Biochemist: Which surface does this minibinder cover on TusA, the sulfur carrier protein from Allochromatium vinosum?

The target sequence is: MADFDQELDASGLNCPLPILRAKKTLNAMSSGQVLHVIATDPGSVKDFDAFAKQTGNELMESKEEGGKFHFLIKKS

The 93-residue starting binder is: EPPLYLKVRNKKTGETKLVELEVTGLRGVFFALDANDPYAEDPEHAVYFDPKRDVLAVFDDDGNWEILPKAAEYEGDYKIALEIAKKNYLLHR

Structural biologist: A mostly helical face and an adjoining loop. Binder Leu26 lies against target Ile19, Ala50, Phe51 and Gln54, while the binder's strands cover target Pro16, Leu17 and Leu20. Salt bridges join binder Arg27 to target Asp47, and binder Asp61 to target Arg21 and Lys24. All structures and binding effects here are computed rather than measured.

Biochemist: Compare each mutant with the incumbent, the best design so far. Does L33Y with D60S improve, impair or maintain binding?

Structural biologist: It likely maintains predicted binding. Binder Leu33 has no steady partner, and tyrosine there only grazes target Lys23. Neither aspartate nor serine at binder position 60 makes a lasting contact. The pose shifts, trading some contacts for others, and the starting design stays.

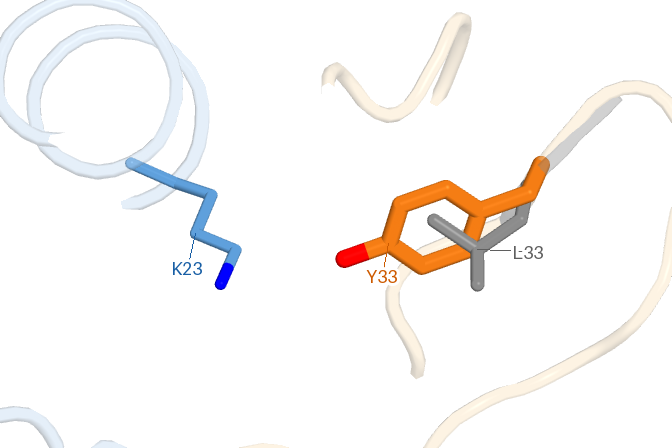
L33Y beside target Lys23, with the old binder overlaid on the new pose, the old side chain gray, the new one orange and the target residue blue. Throughout, dashed lines are the polar contacts of just the one model drawn; a bond that most other predictions lack is treated as absent in the text.

Biochemist: Does the L26Y mutant hold onto the target as well as before?

Structural biologist: No, it is predicted to hold on less well. The binder's loop leucine sits in the largely hydrophobic patch around target Ile19 and Phe51. With tyrosine, no reliable pose emerges. The larger, polar-tipped ring may fit poorly in this arrangement, but that is an inference.

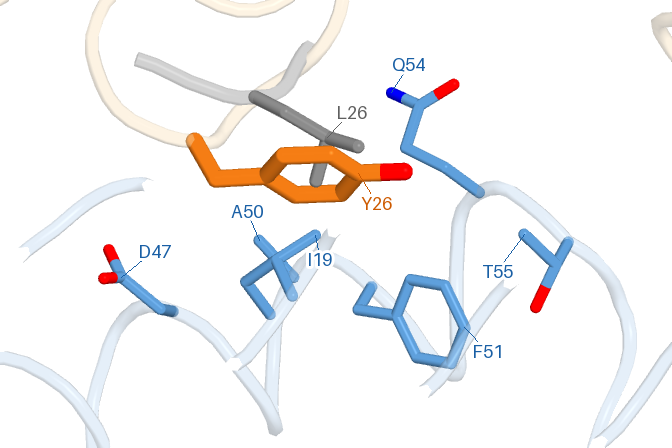
L26Y with target Ile19, Asp47, Ala50, Phe51, Gln54 and Thr55.

Biochemist: Does Y48K bind more tightly than the incumbent?

Structural biologist: Yes, more tightly in the prediction, so it becomes the incumbent. On the binder's fourth strand, Tyr48 covers target Pro16, Leu17 and Leu20, whereas lysine lies against Cys15 and Pro16. The pose shifts, and binder Phe31 gains target Ile19, Leu20 and Phe51, although binder Gly25 and Leu26 let go of target Gln54. Removing the ring plausibly lets the sheet settle onto the hydrophobic surface.

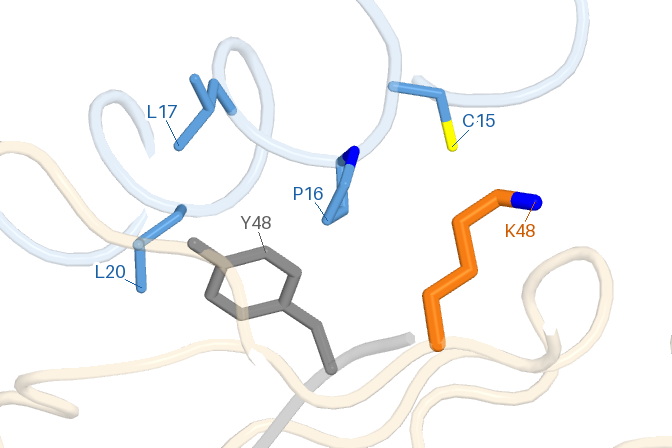
Y48K with target Cys15, Pro16, Leu17 and Leu20.

Biochemist: Say L26Y and R93D go in together. Gain, loss or no real change?

Structural biologist: No real change is predicted. Binder Tyr26 keeps target Ile19 and Phe51, but exchanges Asp47 and Ala50 for Gln54. At the binder's tail, Arg93 has a backbone hydrogen bond to target Lys46, which aspartate hardly reaches. Tyrosine seems tolerable here, though either the shifted pose or the second swap could be responsible. Neither swap is kept.

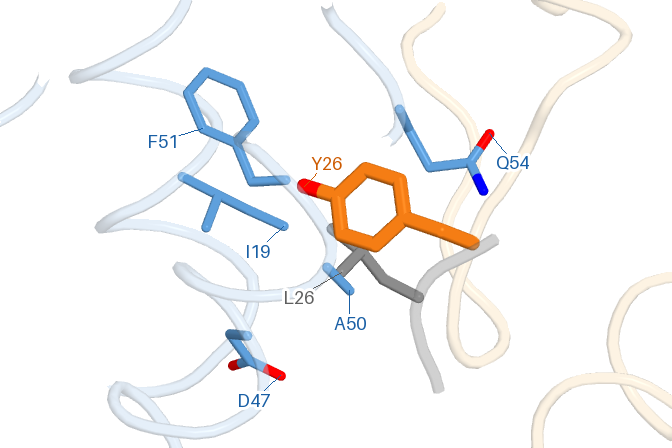
L26Y with target Ile19, Asp47, Ala50, Phe51 and Gln54.

Biochemist: Any binding penalty from A46W?

Structural biologist: Yes, a large predicted penalty. Ala46, on the binder's fourth strand, nestles against target Pro16 and Leu20, and the tryptophan mutant has no dependable pose. Space that suits a methyl group probably cannot take an indole without pushing the surfaces apart.

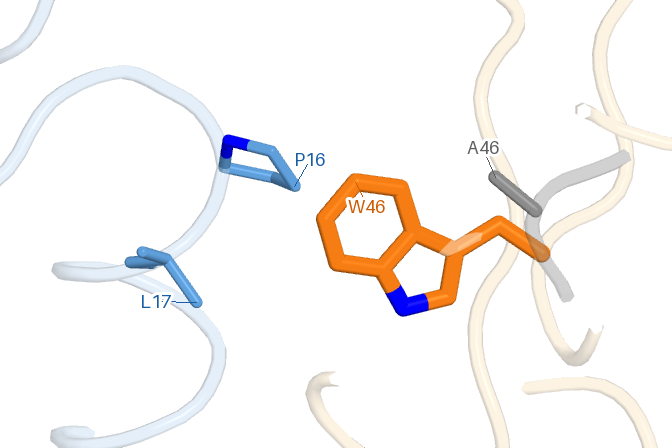
A46W with target Pro16 and Leu17, the old binder overlaid on the new pose.

Biochemist: Would you expect P43Q to improve, impair or maintain binding?

Structural biologist: I expect it to impair binding. The binder's loop proline rests on target Leu20 and Lys23, while glutamine finds no steady partner. Despite new contacts elsewhere, neighbouring binder Glu41 and Asp42 lose their hydrogen bonds to target Asn27. Proline restricts the backbone, so it may hold this whole loop in position.

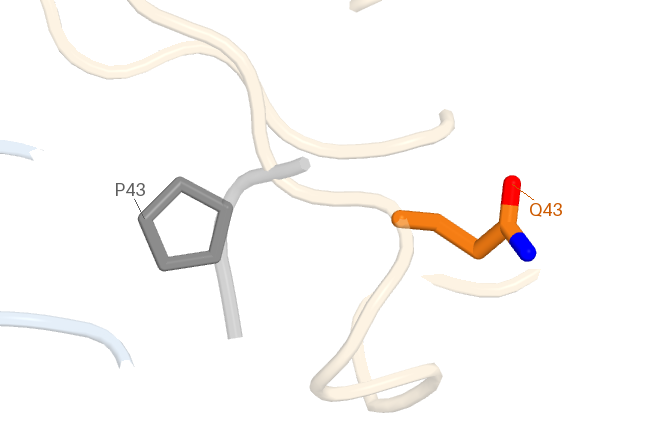
P43Q, with the old binder overlaid on the new pose and no target residue near enough to draw.

Biochemist: Does L26I hold on as well as the incumbent?

Structural biologist: Yes, and even better by prediction, so it is carried forward. Isoleucine touches the same target residues as leucine: Ile19, Asp47, Ala50 and Phe51. Next door, binder Arg27 gains packing against target Cys15 and Gly43, while binder Arg93 loses its bond to target Lys46. Branching closer to the backbone may shape the loop more favorably.

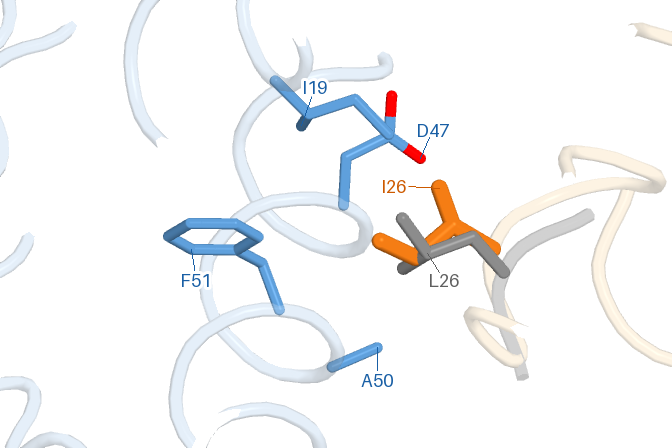
L26I with target Ile19, Asp47, Ala50 and Phe51.

Biochemist: Is V29T a tighter binder than that?

Structural biologist: No, it is modelled as about equally tight, and valine stays. Both side chains, on the binder's third strand, contact target Pro16 and Ile19. Threonine has nearly valine's shape, which apparently matters more here than its added hydroxyl.

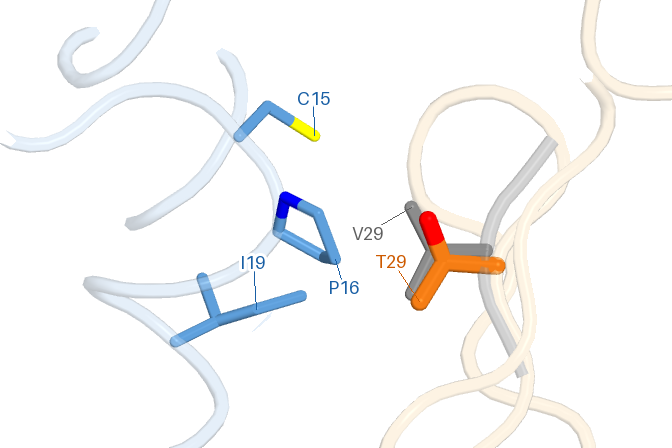
V29T with target Cys15, Pro16 and Ile19.

Biochemist: Suppose the binder carries E41L. Gain, loss or no real change?

Structural biologist: A large predicted loss. Binder Glu41 makes a backbone hydrogen bond to target Asn27, and the leucine mutant cannot be placed with confidence. That contact alone doesn't explain the drop. The acid might support the loop's shape or complement the target's nearby lysines.

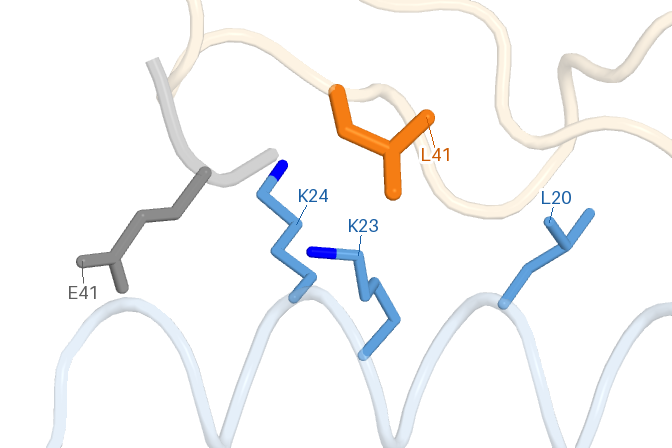
E41L with target Leu20, Lys23 and Lys24, the old binder overlaid on the new pose.

Biochemist: Any penalty from D42T together with D60S?

Structural biologist: None; it's a predicted bonus, and both join the incumbent. Binder Thr42 keeps aspartate's hydrogen bond to target Asn27 and adds packing against target Lys24, which also gains a salt bridge from binder Glu44. Binder position 60 only brushes target Leu17 and Leu20 either way. The visible changes cluster around the threonine, but neither swap can take sole credit.

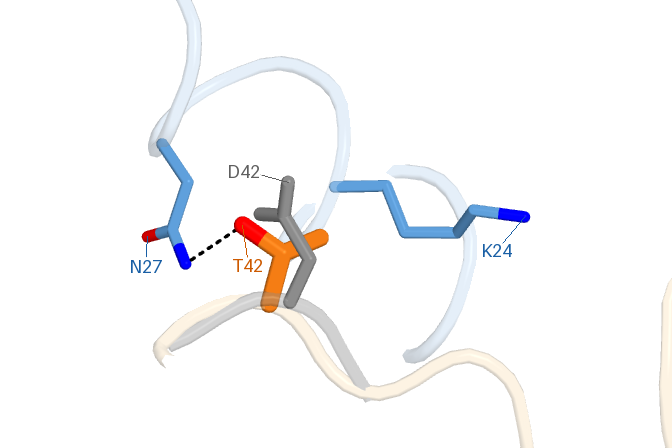
D42T with target Lys24 and Asn27.

Biochemist: What is your estimate for F59Y: improved, impaired or maintained binding?

Structural biologist: Maintained, by prediction, so the incumbent stands. Either ring on the binder's fifth strand rests against target Pro16. Binder Thr24 adds a backbone hydrogen bond to target Gln54, and binder Asp61 adds packing against target Arg21, without a clear benefit.

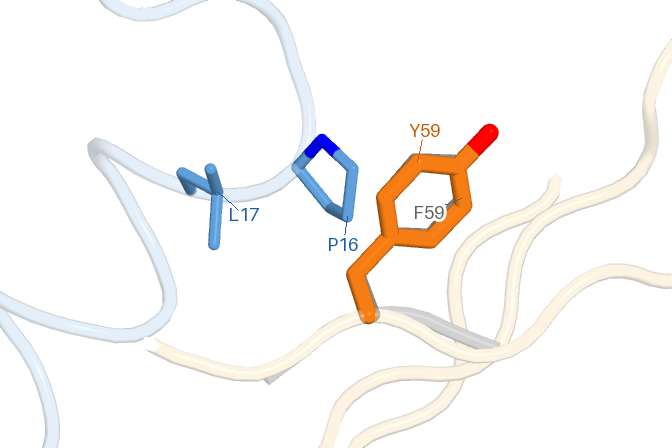
F59Y with target Pro16 and Leu17.

Biochemist: Does K48M hold onto the target as well as before?

Structural biologist: Yes, just as well in the model, and lysine stays. Methionine keeps the contacts with target Cys15 and Pro16, and binder Arg27 gains a hydrogen bond to the backbone of target Gly43. This suggests that lysine's advantage over tyrosine comes from a slim, flexible chain, with the charge dispensable.

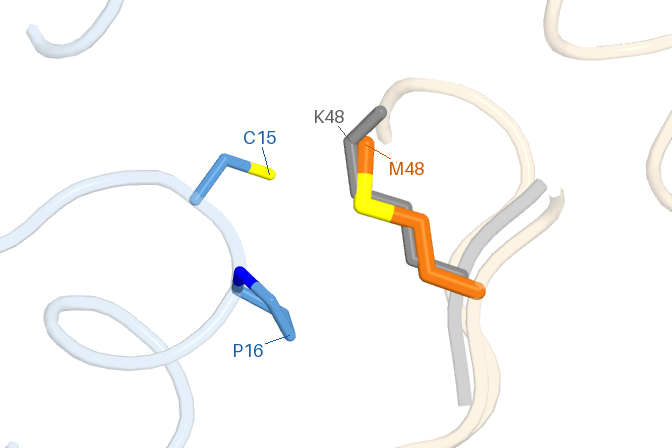
K48M with target Cys15 and Pro16.

Biochemist: Does L33Y on its own tighten binding?

Structural biologist: No, computed binding is about the same, so it is left out. Again, leucine on the binder's third strand has no stable contact and tyrosine merely skims target Lys23. Binder His92 and Arg93 gain backbone hydrogen bonds to target Lys46, but extra contacts need not mean a better design.

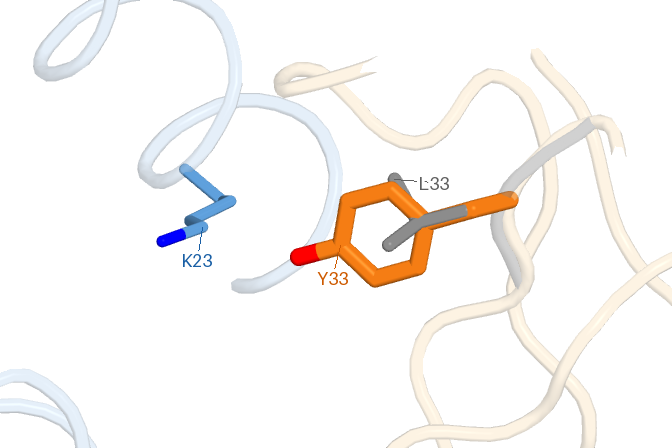
L33Y with target Lys23.

Biochemist: Say E44K goes into the binder. Gain, loss or no real change?

Structural biologist: A predicted loss. Glu44, on the binder's fourth strand, forms a salt bridge with target Lys24. Lysine gives that up and scarcely touches target Leu20. Reversing the charge probably replaces attraction with repulsion beside this basic helix.

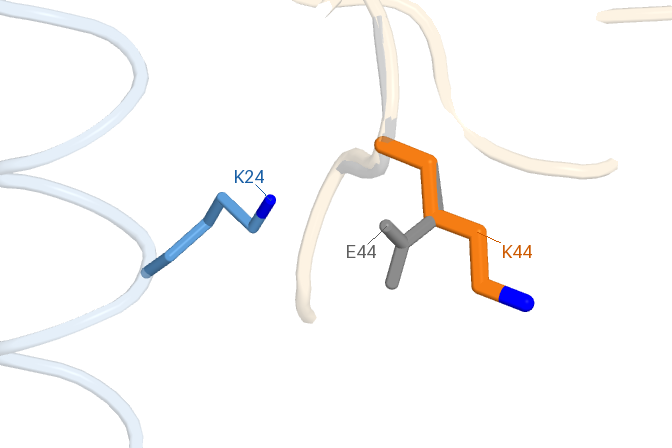
E44K with target Lys24.

Biochemist: Is there a binding penalty for D61W?

Structural biologist: Yes, a penalty is predicted. The binder's loop aspartate pairs with target Arg21 and Lys24. Tryptophan instead leans on target Leu13 and Arg21, and binder Arg27 loses touch with target Cys15. The new packing apparently cannot repay the lost salt bridges.

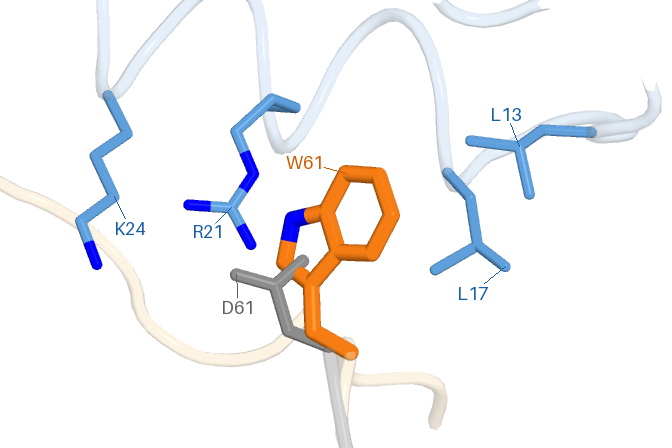
D61W with target Leu13, Leu17, Arg21 and Lys24.

Biochemist: Should H92N improve, impair or maintain binding?

Structural biologist: It is expected to maintain it, and histidine stays. Both residues, in the binder's helix, make only glancing contact with target Lys46, so there seems little to gain or lose.

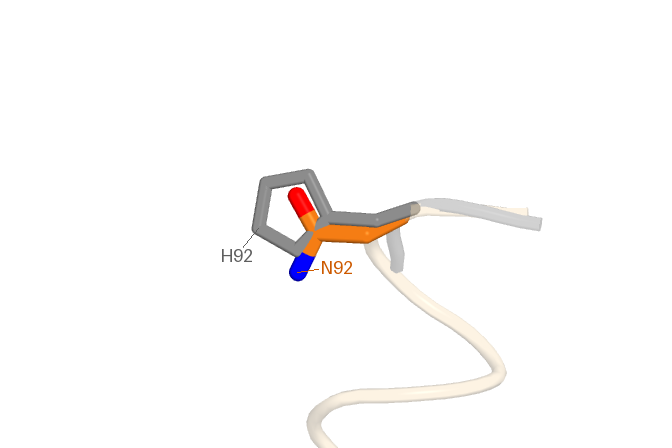
H92N, with no target residue near enough to draw.

Biochemist: Does F59M hold on as well as the incumbent?

Structural biologist: No, less well in the prediction. Methionine still meets target Pro16, but binder Arg27 and Lys48 lose packing against target Cys15, and binder Val29 loses target Ile19, although hydrogen bonds appear elsewhere. Since phenylalanine and tyrosine fare alike, a rigid ring may help seat the surrounding interface.

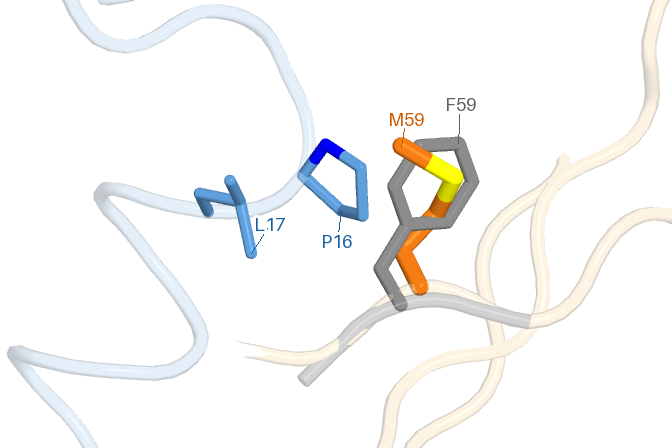
F59M with target Pro16 and Leu17.

Biochemist: Does V23R with F59Y bind more tightly than the incumbent?

Structural biologist: Yes, slightly more tightly as modelled, and both are kept. On the binder's second strand, Arg23 retains valine's backbone hydrogen bond to target Gln54. Binder Tyr59 stays on target Pro16, and binder Asp61 adds packing against target Arg21. F59Y alone is neutral, which points to the arginine or the combination, but the contacts don't reveal why.

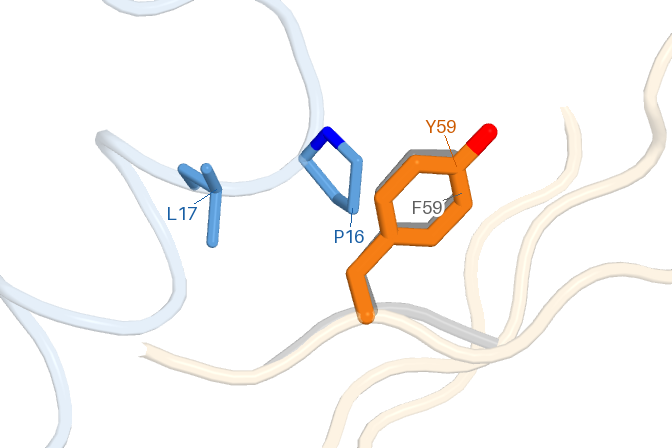
F59Y, in the mutant also carrying V23R, with target Pro16 and Leu17.

Biochemist: Which design is best overall?

Structural biologist: The one carrying V23R, L26I, D42T, Y48K, F59Y and D60S. Its predicted binding is far better than the starting design's, and its interface is modelled with confidence.

Its sequence is: EPPLYLKVRNKKTGETKLVELERTGIRGVFFALDANDPYAETPEHAVKFDPKRDVLAVYSDDGNWEILPKAAEYEGDYKIALEIAKKNYLLHR

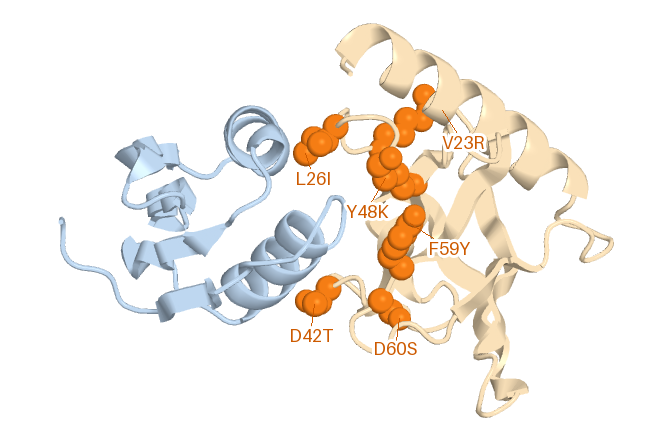
The final complex, with the target pale blue, the binder pale orange and side chains that differ from the start as orange spheres.

Biochemist: So what does this target want from a binder?

Structural biologist: The predictions favor a closely fitted hydrophobic centre over target Pro16, Ile19, Leu20 and Phe51. On the binder, that means isoleucine at 26, valine or threonine at 29, Phe31, a small residue at 46, a slim chain at 48 and an aromatic ring at 59.

Around that centre, they favor complementary polar groups. Binder Arg27 pairs with target Asp41 and Asp47, while binder Glu44 and Asp61 meet the basic patch of target Arg21 and Lys24. Binder Glu41 and Thr42 hydrogen-bond to target Asn27, probably braced by binder Pro43.

The swaps they disfavor add bulk at binder position 46, put tyrosine at 48, remove the ring at 59 or the proline at 43, or replace the acids at 41, 44 and 61 with hydrophobic or positive side chains.